Target, a DUF4404 domain-containing protein from Psychromonas: MAIKKVKSEVEKLSAILDEDLIADKCTAGDLRQVHDQLQEAIKSGDPAKLIRDKKIAQQLIVFEETNPVVGKVIKDLILALSSMGI

Starting minibinder: SEELEEEAEEIEEELELLSPEVREKWEDMEFKILKVLFKYQPEGEEGLEKAIAEARKIFEEFKRENPAKGGFDYDEAYDVMLKKHILMLLAN

Co-folded model of the target and the binder:
């Protein structure tokens, strides 16, 4: 259930990045790095590990608060990742 | 734990009985609480106490704005939700 939602939200992020919808180059680059880490964490079987990393969790929160293009996707992603936890 | 995951699944099913508007408000509350947990995580045990207190205030505001109907037990759902997220963060 939650992993299906995580994959769905990651696909939405992929589309936003591929279509170059984020104007700020630094923000787009940082989000691309987190996106790639998310895909790797999914392949390793523990995608929630990413939000247990304080630095990454704070980056995601900043993205949610400052980037309306991805805000809803990031919120839904954090909720889905957190619901997988245990 | 397996028991907590089962409780969370039961609560998730009960949450789906709420109106879509109230479910969205519940998710907003849940996200605010997650941000509080992330904020205080570096402070260890003292931070956990602060996070629980702040989370409680957010939950009480939600209850005031979205009075329960049909006997739904917000308190039980909140306790399960909070416990789940705290354990997720501690599972380094």
């Amino acid at each position: 259930m939650a992993i299906k939602k995580v994959k769905s939200e990651v696909e939405k992020l992929s589309a936003i990045l591929d279509e170059d919808l984020i104007a700020d180059k630094c923000t787009a680059g940082d989000l691309r790095q987190v996106h790639d880490q998310l895909q790797e964490a999914i392949k390793s079987g523990d995608p929630a590990k990413l939000i247990r990393d304080k630095k990454i969790a704070q980056q995601l929160i900043v993205f949610e608060e400052t980037n309306p293009v991805v805000g809803k996707v990031i919120k839904d992603l954090i909720l889905a990742l957190s619901s997988m936890g245990i | 734990s397996e028991e907590l995951e089962e409780e969370a699944e039961e609560i998730e099913e009960e949450l789906e009985l709420l109106s879509p508007e109230v479910r969205e408000k519940w998710e907003d509350m849940e996200f605010k609480i997650l941000k509080v947990l992330f904020k205080y995580q570096p402070e260890g045990e003292e931070g956990l106490e602060k996070a629980i207190a702040e989370a409680r205030k957010i939950f009480e505001e939600f209850k005031r704005e979205n009075p329960a109907k049909g006997g739904f037990d917000y308190d039980e759902a909140y306790d399960v939700m909070l416990k789940k997220h705290i354990l997720m963060l501690l599972a380094n």

The site is mostly helical, spanning target A48 to E65 and K75 to I86. The binder initially meets it with helices 2 and 4. All structures and binding outcomes here come from computation, not experiment. Each mutant is built on and compared with the working design, the best binder so far.

Is my colleague right that D28I with K84Y weakens binding? Binder D28 (helix 2) forms a salt bridge with target K75, and binder K84 (helix 4) hydrogen-bonds to the backbone of target S83.

Prediction: Yes, it binds more poorly. Y84 keeps that bond and reaches target I86, but the bridge goes, as does binder H85's hydrogen bond to target S82. Either loss could matter.

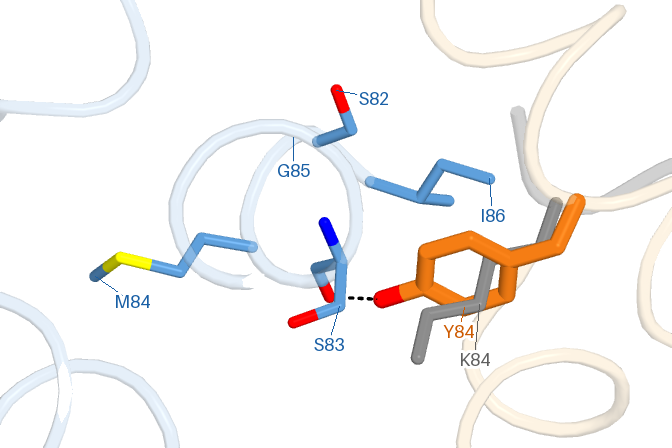
K84Y beside target S82 to I86, with the old side chain gray, the new one orange and target residues blue. Each close-up shows one of several predicted models, with close polar atoms joined by dashes; some don't hold up in repeat predictions, and the text doesn't count them.

Claim: E30Q makes a better binder. E30, on helix 2, lies against target L79. Agree or disagree?

Prediction: Disagree; it is about equal, and the starting design stays. Q30 keeps the contact, which apparently needs no charge.

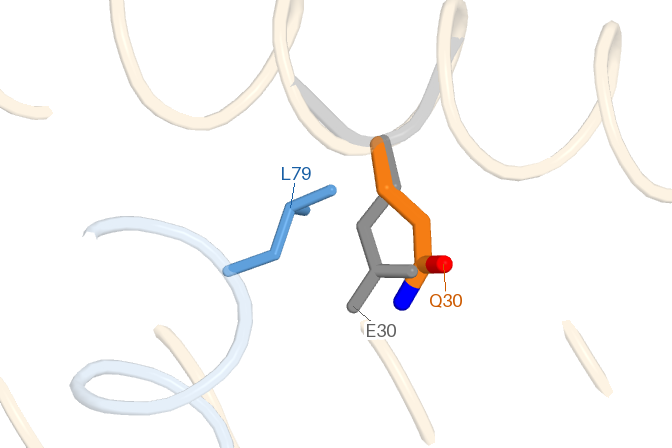
E30Q beside target L79.

How do E5K and E9Y, on helix 1, affect recognition? E5 grazes target I86, and E9 has no lasting contact.

Prediction: Recognition improves, and both join the working design. Binder K5 rests against target I86, and binder K35 gains a salt bridge to target E64. Lysine may suit the target's negatively charged chain end, though neither mutation is tested alone.

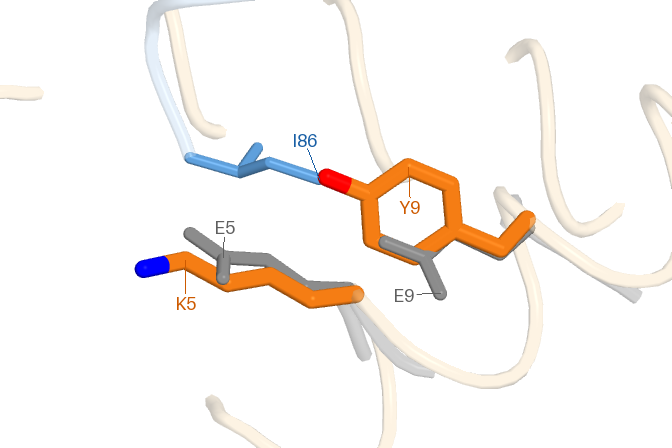
E5K and E9Y with target I86.

Which way does binding move with E27W and A91I? E27 (helix 2) sits near the like-charged target D76, and A91 (helix 4) touches target R52.

Prediction: Downward. W27 only brushes target K75 and L79, while I91 makes a backbone hydrogen bond with target R52. The added bulk seems to find little packing.

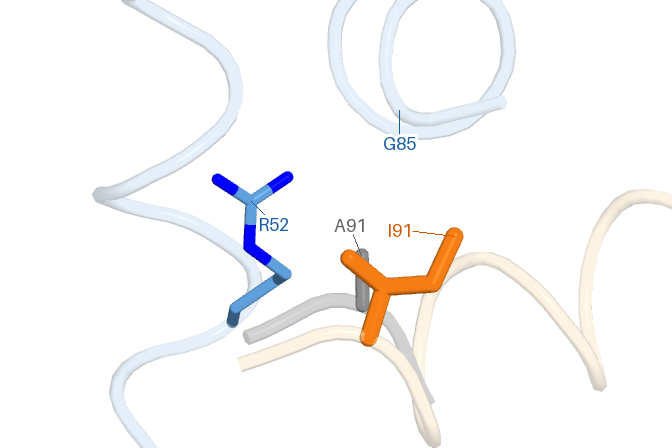
A91I with target R52 and G85.

Could you tell me whether S1T with E27R improves affinity? S1, at the binder's tip, has no stable contact, while E27 faces target D76.

Prediction: No, affinity drops. T1 reaches target I86, and R27 bridges to target D76 and touches L79. However, R27 also approaches the target's K5, so it may exchange one repulsion for another.

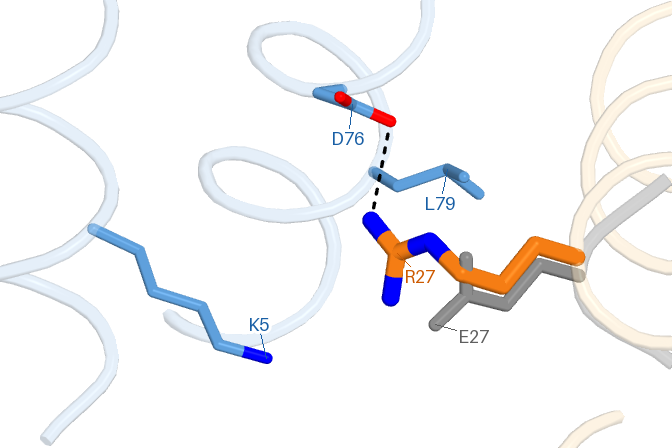
E27R with target K5, D76 and L79.

Is it true that D28F with F31I binds more poorly? D28 pairs with target K75, and F31, on helix 2, nestles among target E64, K75, I78 and L79.

Prediction: Yes, far more poorly. The binder cannot be placed reliably, so its new contacts are unknown. Removing a salt bridge and a central aromatic ring together is a plausible cause.

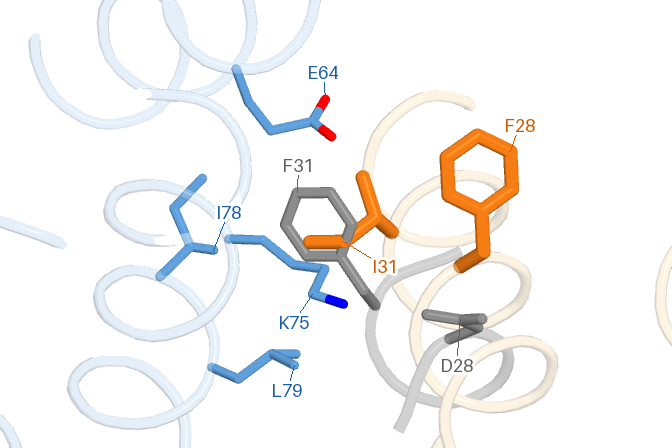
F31I and D28F with target E64, K75, I78 and L79.

Claim: D28E, F38N and A91S improve binding. D28 and A91 meet target K75 and R52 respectively, while F38 (helix 2) covers target I51, A57, I61 and I78. Agree or disagree?

Prediction: Disagree; it binds much worse. N38 retains only target I61, and E28 and S91 hardly reach their partners. A small polar side chain probably serves this hydrophobic patch badly, though all three mutations may contribute.

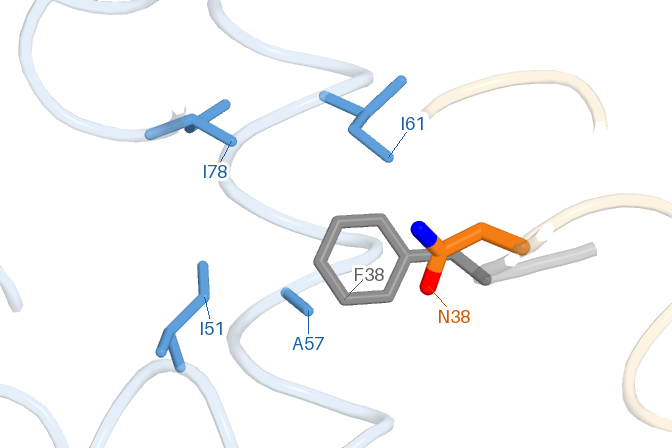
F38N with target I51, A57, I61 and I78.

What do F31L, L34I and A68K do to recognition? F31 contacts target E64, K75, I78 and L79; L34 (helix 2) contacts target I78 and S82; loop residue A68 has no steady partner.

Prediction: Recognition looks essentially the same, so none is kept. L31 loses target L79, I34 loses target S82, and K68 stays unengaged. Other hydrophobic side chains seem adequate here, perhaps because they still cover target I78.

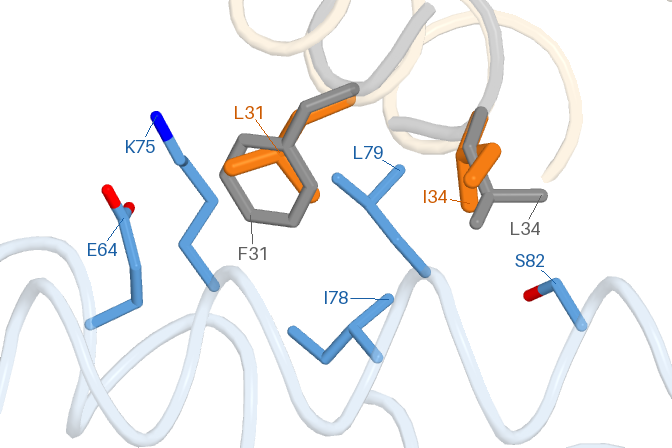
F31L and L34I with target E64, K75, I78, L79 and S82.

Which direction does binding take with L87A? L87, on helix 4, only skims target I86.

Prediction: Upward, and L87A is carried forward. A87 also skims target I86, and a few contacts elsewhere disappear, so the contacts do not explain the gain.

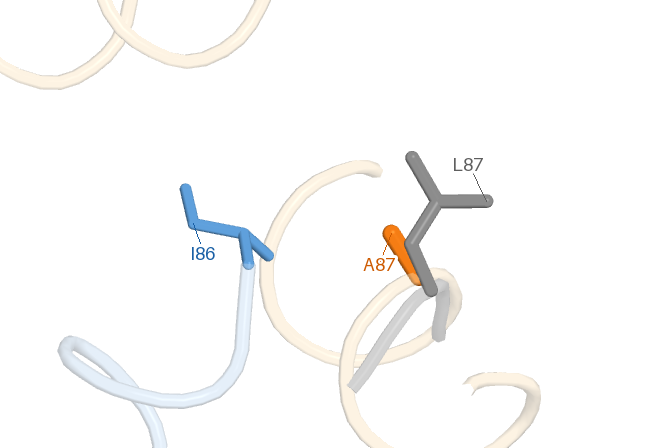
L87A beside target I86.

Would you tell me whether L34Y, Q41E and N66A raise affinity? L34 leans on target I78, Q41 (helix 2) grazes target R52 and K54, and loop residue N66 lacks a stable contact.

Prediction: Yes, affinity improves, and all three are kept. Y34 spans target I61 and I78, while E41 forms a salt bridge with target K54. Broader hydrophobic coverage and charge pairing may both help.

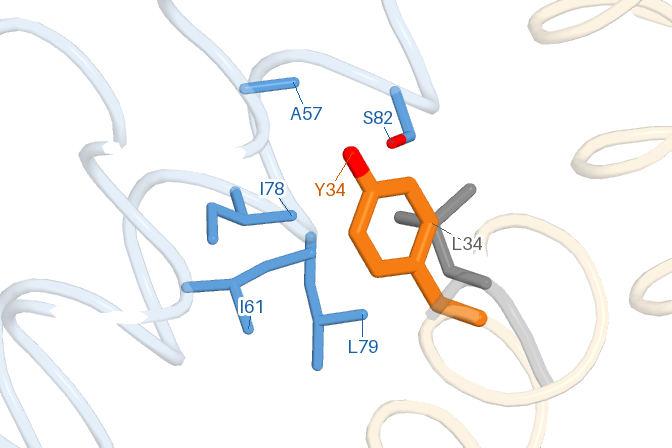
L34Y with target A57, I61, I78, L79 and S82.

Does I33S weaken binding, as my colleague thinks? I33, on helix 2, makes no lasting contact with the target.

Prediction: Yes, it does. S33 makes none either, but neighbouring Y34 loses target I61. Isoleucine may support the binding helix, which serine is less suited to do.

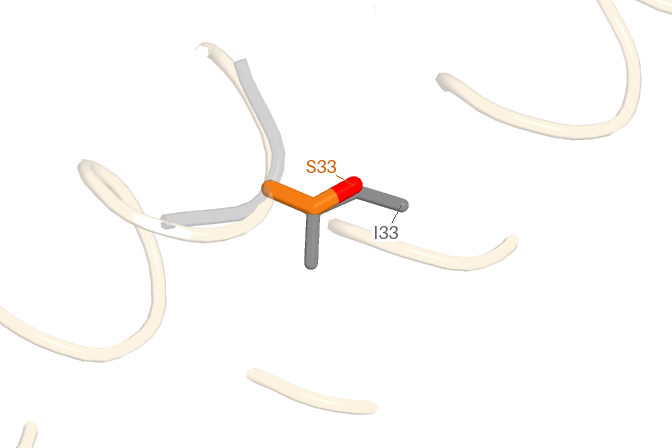
I33S, with no target residue near enough to draw.

Claim: E12V, K35D and A91V give a better binder. E12 (helix 1) hydrogen-bonds to target S83, K35 (helix 2) touches target I61 and bridges to E64 and E65, and binder A91 brushes target R52. Agree or disagree?

Prediction: Disagree; it is far worse. No dependable bound arrangement emerges. Aspartate facing two target glutamates would probably be repelled, but its effect is not isolated.

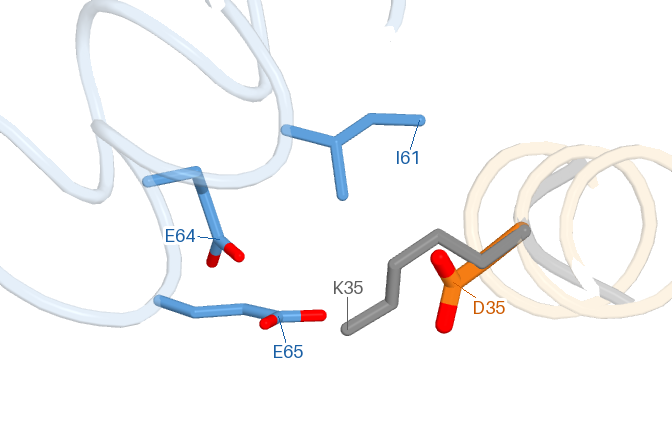
K35D with target I61, E64 and E65.

Can you help me understand how A8V and H85L affect recognition? A8 (helix 1) scarcely reaches target I86, and H85 (helix 4) now only grazes target L79 and S82.

Prediction: Recognition improves, and both enter the working design. V8 settles against target I86, while L85 just brushes target S82. The added hydrophobic contact is a likely contributor, though the credit cannot be divided.

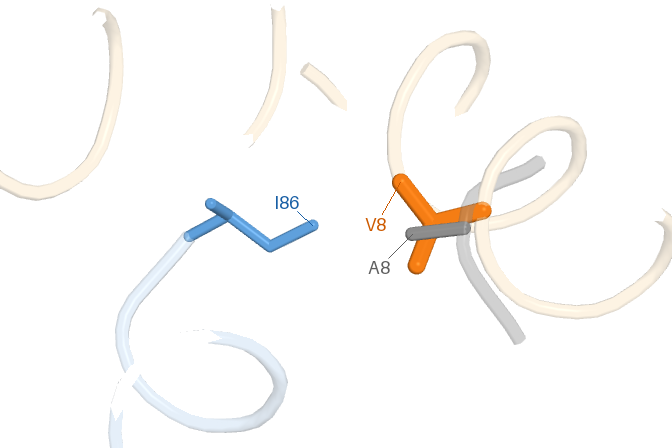
A8V beside target I86.

Where does binding go with E12D and L89K? E12 hydrogen-bonds to target S83, and L89 (helix 4) lightly touches target K54.

Prediction: Downward. D12 loses the bond, and K89 finds no steady partner. Aspartate may be too short, and lysine may be unwelcome near target K54.

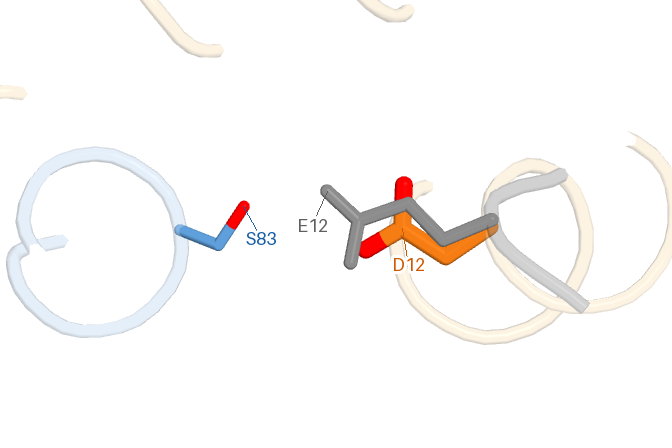
E12D beside target S83.

May I ask whether D28E, L85V and L89F improve affinity? D28 bridges to target K75, while L85 and L89 skim target S82 and K54 respectively.

Prediction: No, affinity drops. E28 again fails to hold the bridge, V85 and F89 make no stable contact, and binder V8 and E12 lose their partners. Length may matter alongside charge at position 28, though D28E is never tried alone.

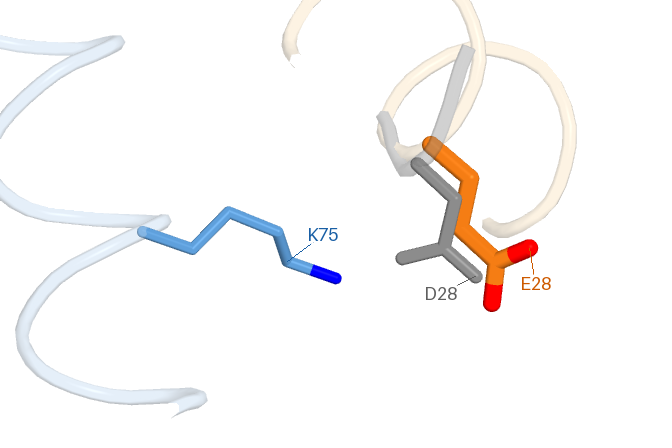
D28E beside target K75.

Is my colleague correct that K5I with K84S binds more poorly? Binder K5 rests on target I86; K84 lies against target S82, S83 and I86 and hydrogen-bonds to S83.

Prediction: Yes, by a large margin. I5 shifts to target S83 and M84, S84 makes only glancing contacts, and binder V8 and E12 disengage. The long lysines may help seat helices 1 and 4 around the target's chain end.

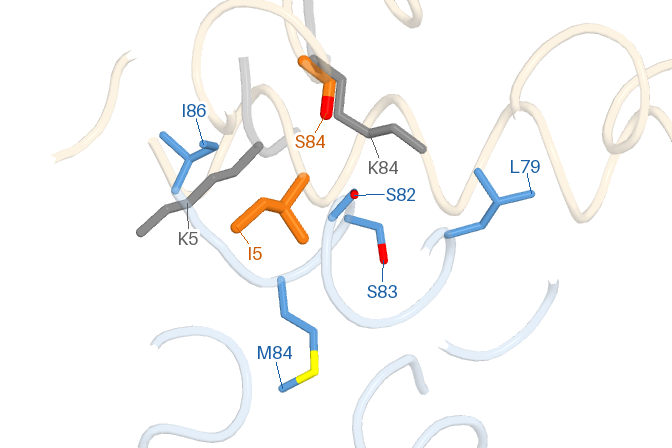
K84S and K5I with target L79, S82, S83, M84 and I86.

The best design carries E5K, A8V, E9Y, L34Y, Q41E, N66A, H85L and L87A. It has a confidently modelled interface and is predicted to bind far better than the start.

Final sequence: SEELKEEVYEIEEELELLSPEVREKWEDMEFKIYKVLFKYEPEGEEGLEKAIAEARKIFEEFKREAPAKGGFDYDEAYDVMLKKLIAMLLAN

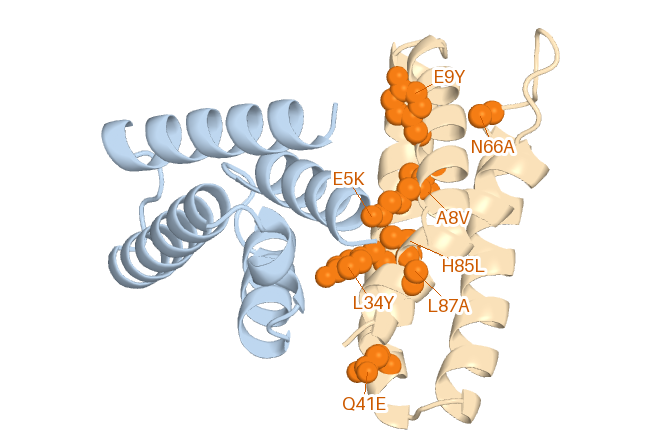
The final complex, with the target pale blue, the binder pale orange and side chains that differ from the start as orange spheres.

The predictions favor large hydrophobic side chains along binder helix 2, covering target I61, I78 and their neighbours: phenylalanine or leucine at 31, tyrosine at 34 and phenylalanine at 38. Matching charges flank them, with aspartate at 28 for target K75 and lysine at 35 for target E64 and E65. Binder E41's salt bridge is less certain, as it is not among the final design's main contacts. Around target S82 to I86, the favored binder residues are lysines at 5 and 84, valine at 8 and glutamate at 12, with a small alanine at 87.

The predictions disfavor small polar residues at binder positions 33, 38 and 84, an acid at 35, a shorter side chain at 12, tryptophan or arginine at 27, and replacing D28. Only the warning about position 33 rests on a single mutation; the others are inferred from combinations.